The target is the bacterial toxin RelE, and the binder is a nanobody. All structures and binding effects described here come from computation and have yet to be checked by experiment.

Target sequence: MYELILSPDAEKALSKLQRSDRKLFKQIASAIDQLAGDPFLGKPLVENLKGFHSYRVRDYRILYEIENKFLRVLILQIQHRKEVYR

Starting nanobody: QVQLVESGGGLVQPGGSLRLSCAASGFTISDYSMYWVRQAPGKGPEWLSHMSVYDGSTKYTDSVKGRFTISRDNAKNTLYLQMNSLKPDDTAVYYCVAFRLLPGVRTYWGQGTQVTVSS

Predicted complex (target, then binder):
Amino acid sequence: MYELILSPDAEKALSKLQRSDRKLFKQIASAIDQLAGDPFLGKPLVENLKGFHSYRVRDYRILYEIENKFLRVLILQIQHRKEVYR
Amino acid sequence: QVQLVESGGGLVQPGGSLRLSCAASGFTISDYSMYWVRQAPGKGPEWLSHMSVYDGSTKYTDSVKGRFTISRDNAKNTLYLQMNSLKPDDTAVYYCVAFRLLPGVRTYWGQGTQVTVSS
Repeated sequence: MYELILSPDAEKALSKLQRSDRKLFKQIASAIDQLAGDPFLGKPLVENLKGFHSYRVRDYRILYEIENKFLRVLILQIQHRKEVYR
Repeated sequence: QVQLVESGGGLVQPGGSLRLSCAASGFTISDYSMYWVRQAPGKGPEWLSHMSVYDGSTKYTDSVKGRFTISRDNAKNTLYLQMNSLKPDDTAVYYCVAFRLLPGVRTYWGQGTQVTVSS
């Protein structure tokens, strides 16, 4: 299991979801929970986002980075798909 | 004051069975997502099984699916791993892990219990 770190943006997004959409929060939190166990479940990104991974939950995307040298997963963004640069 | 204590490891022949226990104190395991993780000599940690706090689901890595079963007894504040059809490749130190995302990320590890599968 990897050490999981939430960026300030990701933590804010999660806390907002917890208050405003409990069902979606549980789905996204469950996905992050699984990524902490196996961060290679998401798709590696290419081109200008090479080095990052993405995991999709409904209409949202979890953008994250795997620091395999330190056994860490950095959850960077949790955003609606229209607002996440491809 | 928070503690996870694994027990039930040992030496077993191939094809045999073991049941691991993980007793928690200082927190309530039903408030956490729970994992079983193993580490074989000279290898990195491998997650095996997961019980989600969010939807109650259990998941397994492919190498143990159908052979291992995660369960818990909330009254005893204890997590279990039933291991059947054990193979030499299952030899490792087995850890119980508790994980919480909010408020603030929290991860607790047990000390580990050795499982050795050898003929």

Numbering runs sequentially along each chain, without an antibody numbering scheme. The nanobody's Ser33, Tyr35 and His50 gather around target Asp33, while its Tyr54 lies along the same helix. From CDR3, Phe99, Leu101, Leu102 and Val105 cover a largely hydrophobic target patch that includes Leu4, Leu6, Leu14, Phe25 and Ile32. Every replacement is made in the nanobody, and each mutant is compared with the working design, the best one up to that point.

Q: Tyr35 in CDR1 rests on target Met1 and hydrogen-bonds to the backbone of target Asp33. What follows from changing tyrosine 35 to asparagine?

A: The predicted effect is negative, and no reliable binding pose emerges. Asparagine can form hydrogen bonds, but probably lacks the reach to do both jobs.

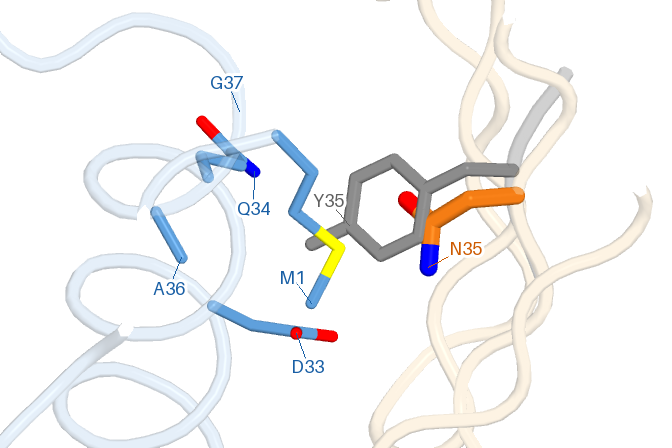
Tyrosine 35 to asparagine near target Met1 and Asp33, with the old side chain gray, the new one orange and target residues blue. Throughout, dashed lines are the polar contacts of just the one model drawn; a bond that most other predictions lack is treated as absent in the text.

Q: Leu102 in CDR3 sits against target Leu14 and Phe25. How does leucine 102 to methionine fare?

A: This mutant is predicted to bind worse, and its placement is uncertain. Methionine is also hydrophobic, but its flexible chain may fill the space less snugly.

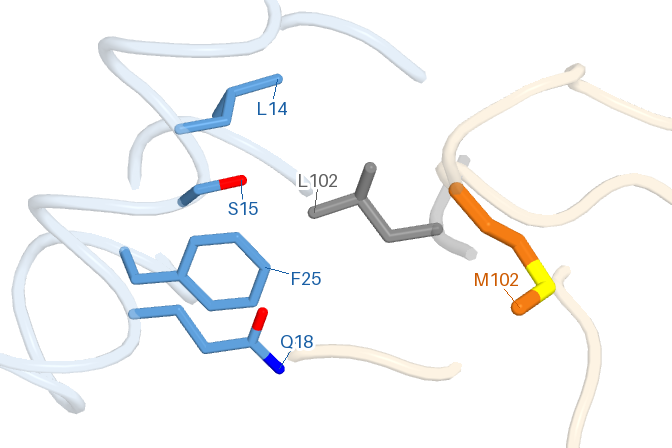
Leucine 102 to methionine beside target Leu14 and Phe25.

Q: Val105 in CDR3 touches target Leu6. What does valine 105 to isoleucine do?

A: It is predicted to be deleterious. With no dependable pose to inspect, crowding by the extra carbon is only a guess.

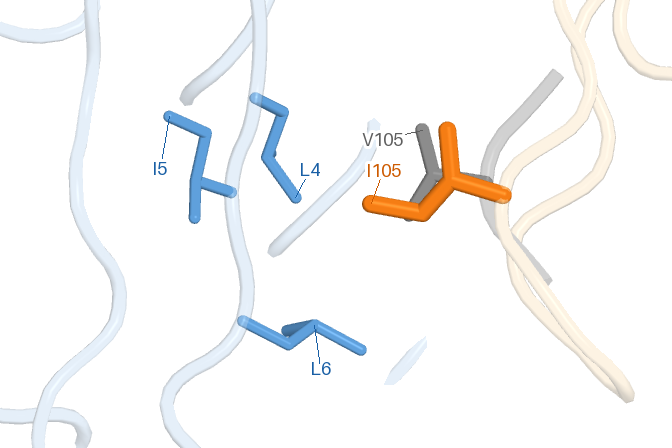
Valine 105 to isoleucine near target Leu4, Ile5 and Leu6.

Q: Ser33 in CDR1 hydrogen-bonds to target Asp33, and Val97 at the base of CDR3 grazes target Met1. What about serine 33 to phenylalanine with valine 97 to isoleucine?

A: The predicted effect is strongly negative, with no settled pose. Phenylalanine puts a large nonpolar ring where a hydroxyl served a charged group, though either replacement could contribute.

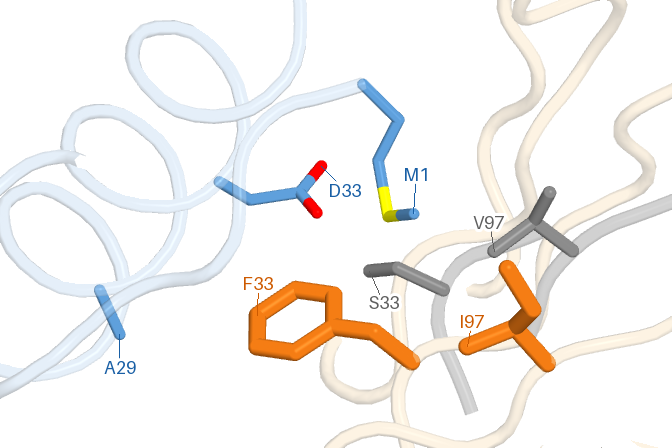
Serine 33 to phenylalanine and valine 97 to isoleucine, with target Met1, Ala29 and Asp33.

Q: In CDR2, Tyr54 spans target Phe25, Lys26, Ala29, Ser30 and Asp33, while Lys59 leans on target Gln34. What happens with tyrosine 54 to leucine plus lysine 59 to tyrosine?

A: The mutant is predicted to bind much worse and cannot be placed with confidence. Leucine probably covers less of the helix than a ring does, but the change at 59 may matter too.

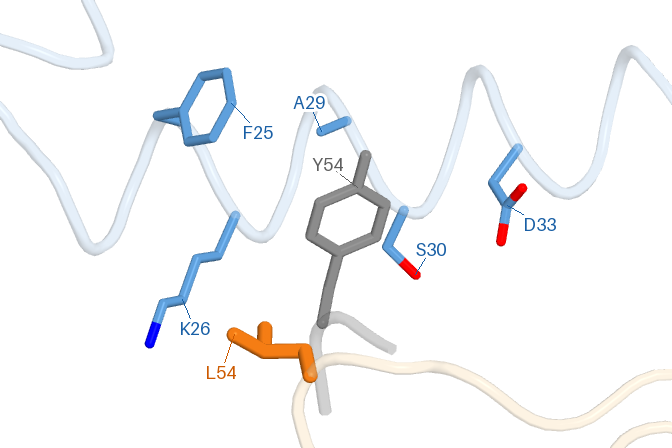
Tyrosine 54 to leucine, overlaid on the working design's pose along target Phe25, Lys26, Ala29, Ser30 and Asp33.

Q: With Tyr54 lying along that same target helix, what is the effect of tyrosine 54 to phenylalanine alone?

A: Binding is predicted to be worse, and the pose is uncertain. Only the hydroxyl is removed, which suggests that a polar tip suits this partly polar surface.

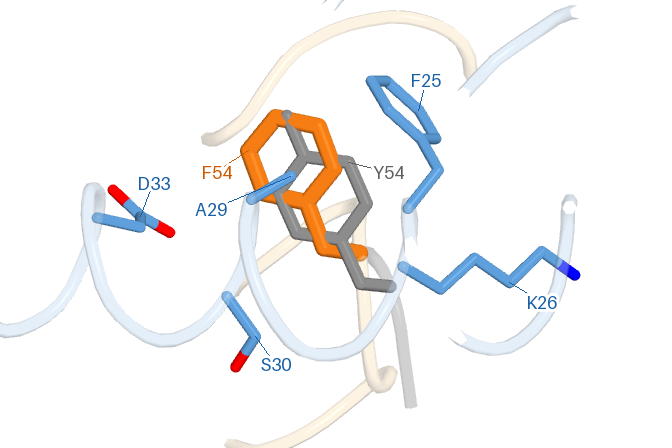
Tyrosine 54 to phenylalanine beside target Phe25, Lys26, Ala29, Ser30 and Asp33.

Q: Ser33 and Tyr54 both contact target Asp33. How does serine 33 to glycine with tyrosine 54 to aspartate turn out?

A: The pair is predicted to be highly deleterious and yields no trustworthy pose. It removes a hydrogen-bonding hydroxyl and a broad ring, and may bring a repelling negative charge near target Asp33.

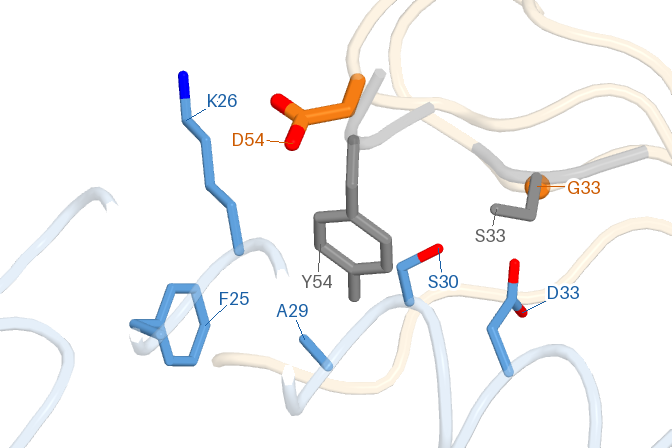
Serine 33 to glycine and tyrosine 54 to aspartate, overlaid on the working design's pose near target Lys26, Ser30 and Asp33.

Q: Leu101 in CDR3 nestles among target Leu6, Leu14, Ala29 and Ile32, and Leu102 meets target Leu14 and Phe25. What of leucine 101 to isoleucine with leucine 102 to phenylalanine?

A: The change is predicted to be roughly neutral and is not kept. Ile101 touches target Leu4, Ala29 and Ile32, while Phe102 keeps the old contacts and adds target Ser15 and Gln18. Elsewhere, the nanobody's Trp47, His50 and Lys59 lose contact with target Gly37, Asp33 and Gln34, respectively, so gains and losses may cancel.

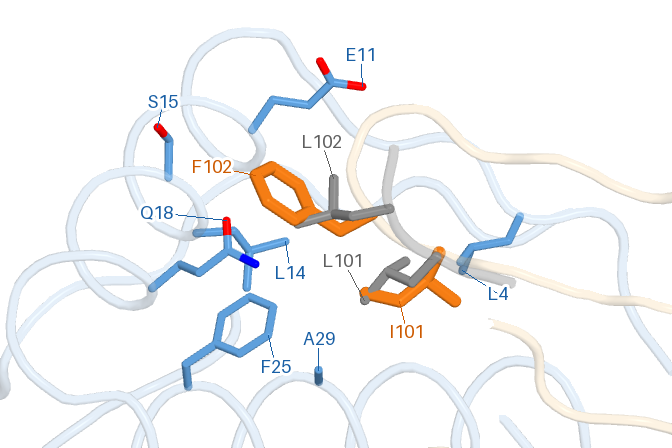
Leucine 101 to isoleucine and leucine 102 to phenylalanine among target Leu4, Leu14, Gln18, Phe25 and Ala29.

Q: Neither Thr28 in CDR1 nor Thr58 in CDR2 makes lasting contact with the target. What comes of threonine 28 to serine with threonine 58 to isoleucine?

A: The predicted effect is strongly positive, and this mutant becomes the working design. Neither new side chain holds a steady target contact. However, the nanobody's Ser52 gains a hydrogen bond to target Asp33, its Tyr35 now packs against that residue as Phe99 lets go, and its His50 reaches target Gln34. The replacements may act indirectly through loop shape, but the contacts do not show how, or which one matters.

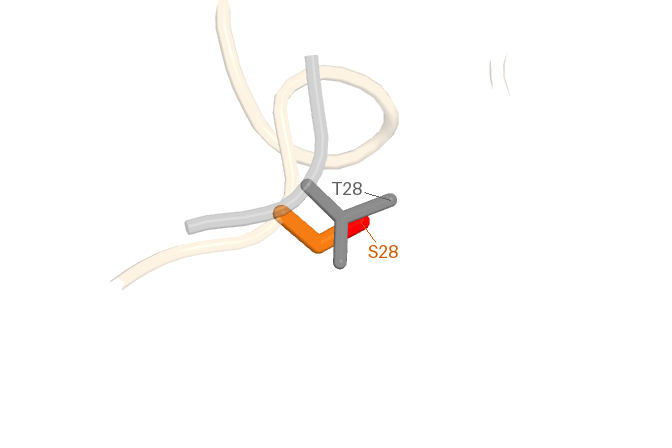
Threonine 28 to serine, with no target residue close enough to draw.

Q: Ser52 in CDR2 now hydrogen-bonds to target Asp33, and Gly104 in CDR3 brushes target Glu11. What results from serine 52 to tyrosine with glycine 104 to arginine?

A: Much worse binding is predicted, without a clear pose. Although arginine could in principle pair with glutamate, both replacements add considerable bulk where there may be little room.

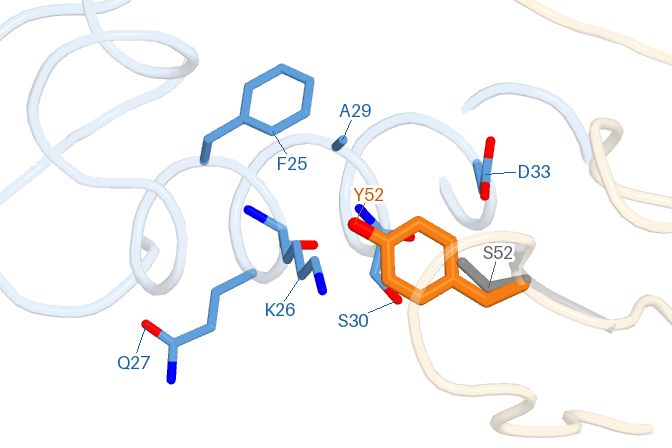
Serine 52 to tyrosine, overlaid on the working design's pose near target Ala29, Ser30 and Asp33.

Q: Phe99 in CDR3 lies against target Met1 and Leu4. How does phenylalanine 99 to tryptophan perform?

A: It is predicted to be strongly deleterious. Trp99 keeps both contacts and reaches target Asp33, but the nanobody's Tyr35 stops packing there. The larger ring may disturb the polar cluster around that aspartate, so an added contact need not be a gain.

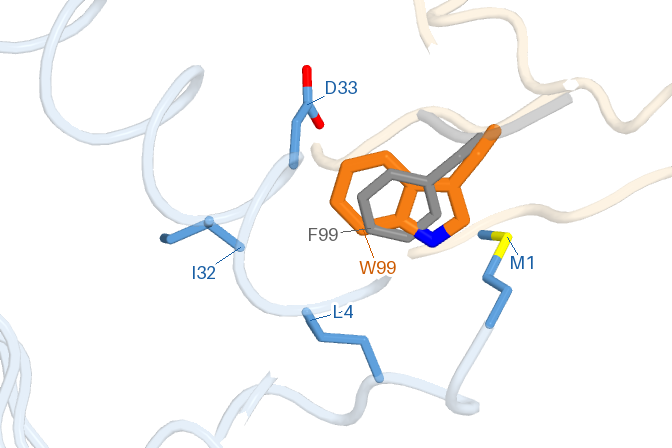
Phenylalanine 99 to tryptophan among target Met1, Leu4, Ile32 and Asp33.

Q: Ser33 hydrogen-bonds to target Asp33, and His50 in CDR2 rests on target Asp33 and Gln34. What about serine 33 to methionine with histidine 50 to asparagine?

A: The predicted effect is sharply negative, and the pose is unresolved. Altering both neighbors probably leaves the target's aspartate poorly accommodated, though their shares cannot be separated.

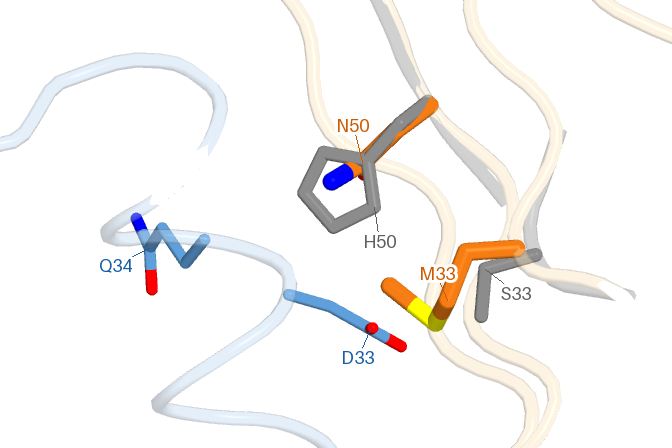
Serine 33 to methionine and histidine 50 to asparagine, overlaid on the working design's pose beside target Asp33 and Gln34.

Q: Ser33 still bonds to target Asp33, and Tyr54 still lines the target helix. What does serine 33 to asparagine with tyrosine 54 to aspartate give?

A: This mutant is predicted to bind far worse, with no convincing pose. Keeping position 33 polar is not enough here, perhaps because aspartate at 54 again swaps a broad ring for a negative charge.

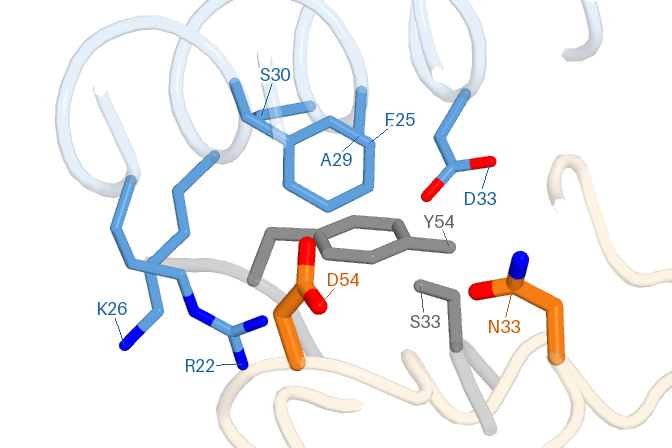
Serine 33 to asparagine and tyrosine 54 to aspartate near target Phe25, Lys26, Ser30 and Asp33.

Q: Phe99 contacts target Met1 and Leu4. What happens with phenylalanine 99 to leucine?

A: The replacement is predicted to be beneficial and joins the working design. Leu99 touches only target Met1. The nanobody's Ser52 and Asp55 gain packing on target Ser30 as Tyr54 loses it, its Leu102 reaches target Glu11, and its Leu101 leaves target Leu6. A smaller side chain may let the surrounding loops settle better, which fits the result with tryptophan.

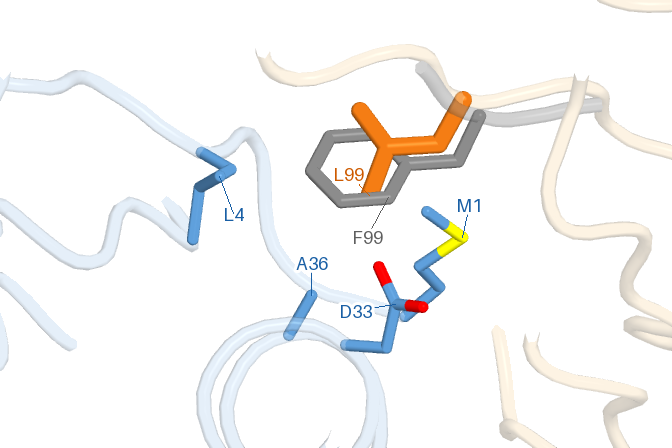
Phenylalanine 99 to leucine near target Met1, Leu4, Asp33 and Ala36.

Q: Ser33 bonds to target Asp33, and the backbone of Gly104 now hydrogen-bonds to target Glu11. How does serine 33 to lysine with glycine 104 to asparagine fare?

A: A large negative effect is predicted, and no firm pose is found. Lysine may be too long despite its complementary charge, or the loop may need glycine's flexibility.

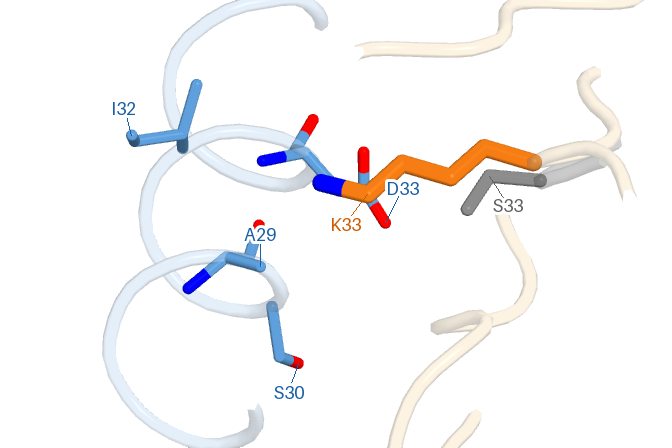
Serine 33 to lysine, overlaid on the working design's pose beside target Ala29, Ser30, Ile32 and Asp33.

Q: Tyr35 packs against target Met1 and Asp33 and hydrogen-bonds to the latter's backbone. What does tyrosine 35 to arginine do?

A: It is predicted to bind much worse. Arg35 keeps the backbone bond and touches target Ala36, but gives up the ring's packing. The nanobody's Trp109 picks up target Met1, while its Pro45 leaves target Leu71 and its Ser52 loses target Ser30 and Asp33. Together with the asparagine mutant, this suggests that the ring matters as well as the hydrogen bond.

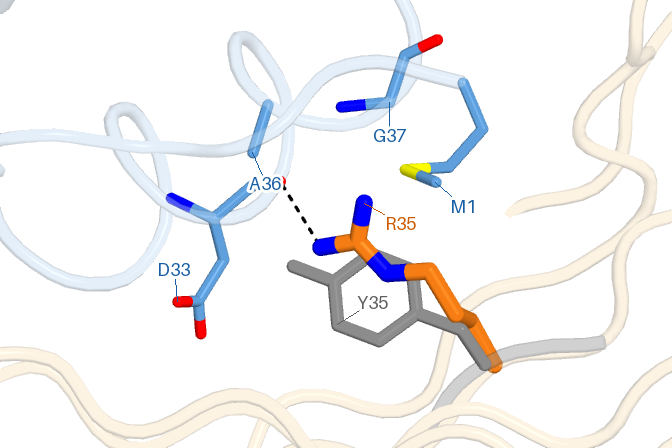
Tyrosine 35 to arginine among target Met1, Asp33, Ala36 and Gly37.

The best design overall carries threonine 28 to serine, threonine 58 to isoleucine and phenylalanine 99 to leucine. It is predicted to bind much better than the start, and its interface is modelled with confidence.

Final nanobody: QVQLVESGGGLVQPGGSLRLSCAASGFSISDYSMYWVRQAPGKGPEWLSHMSVYDGSIKYTDSVKGRFTISRDNAKNTLYLQMNSLKPDDTAVYYCVALRLLPGVRTYWGQGTQVTVSS

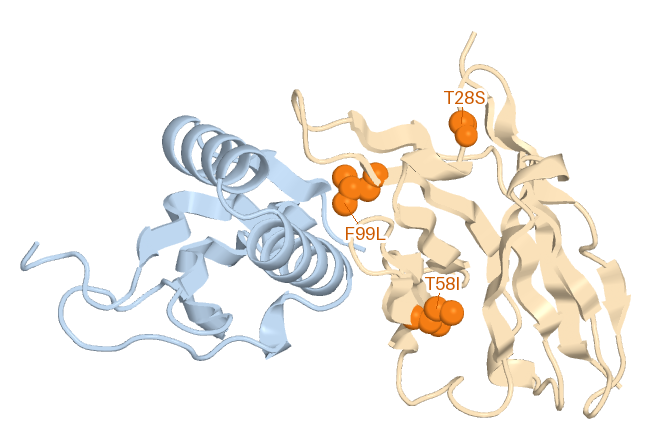
The final complex, with the target pale blue, the nanobody pale orange and the side chains that differ from the start as orange spheres.

Against this target, the predictions favor surrounding its Asp33 with small hydroxyl side chains at nanobody positions 33 and 52, histidine at 50, and tyrosines at 35 and 54. For the target's hydrophobic patch, they favor moderately sized nonpolar residues: leucine at 99, 101 and 102 and valine at 105, with isoleucine 101 and phenylalanine 102 tolerated as a pair. Glycine at 104 supplies a backbone bond to target Glu11, and serine 28 with isoleucine 58 appears to help from outside the interface.

The predictions argue against replacing either tyrosine, enlarging position 99, or using methionine at 102 or isoleucine at 105. They also disfavor bulky or charged newcomers around target Asp33, although positions 33, 50, 52 and 104 are changed only in pairs, so their individual preferences are less certain.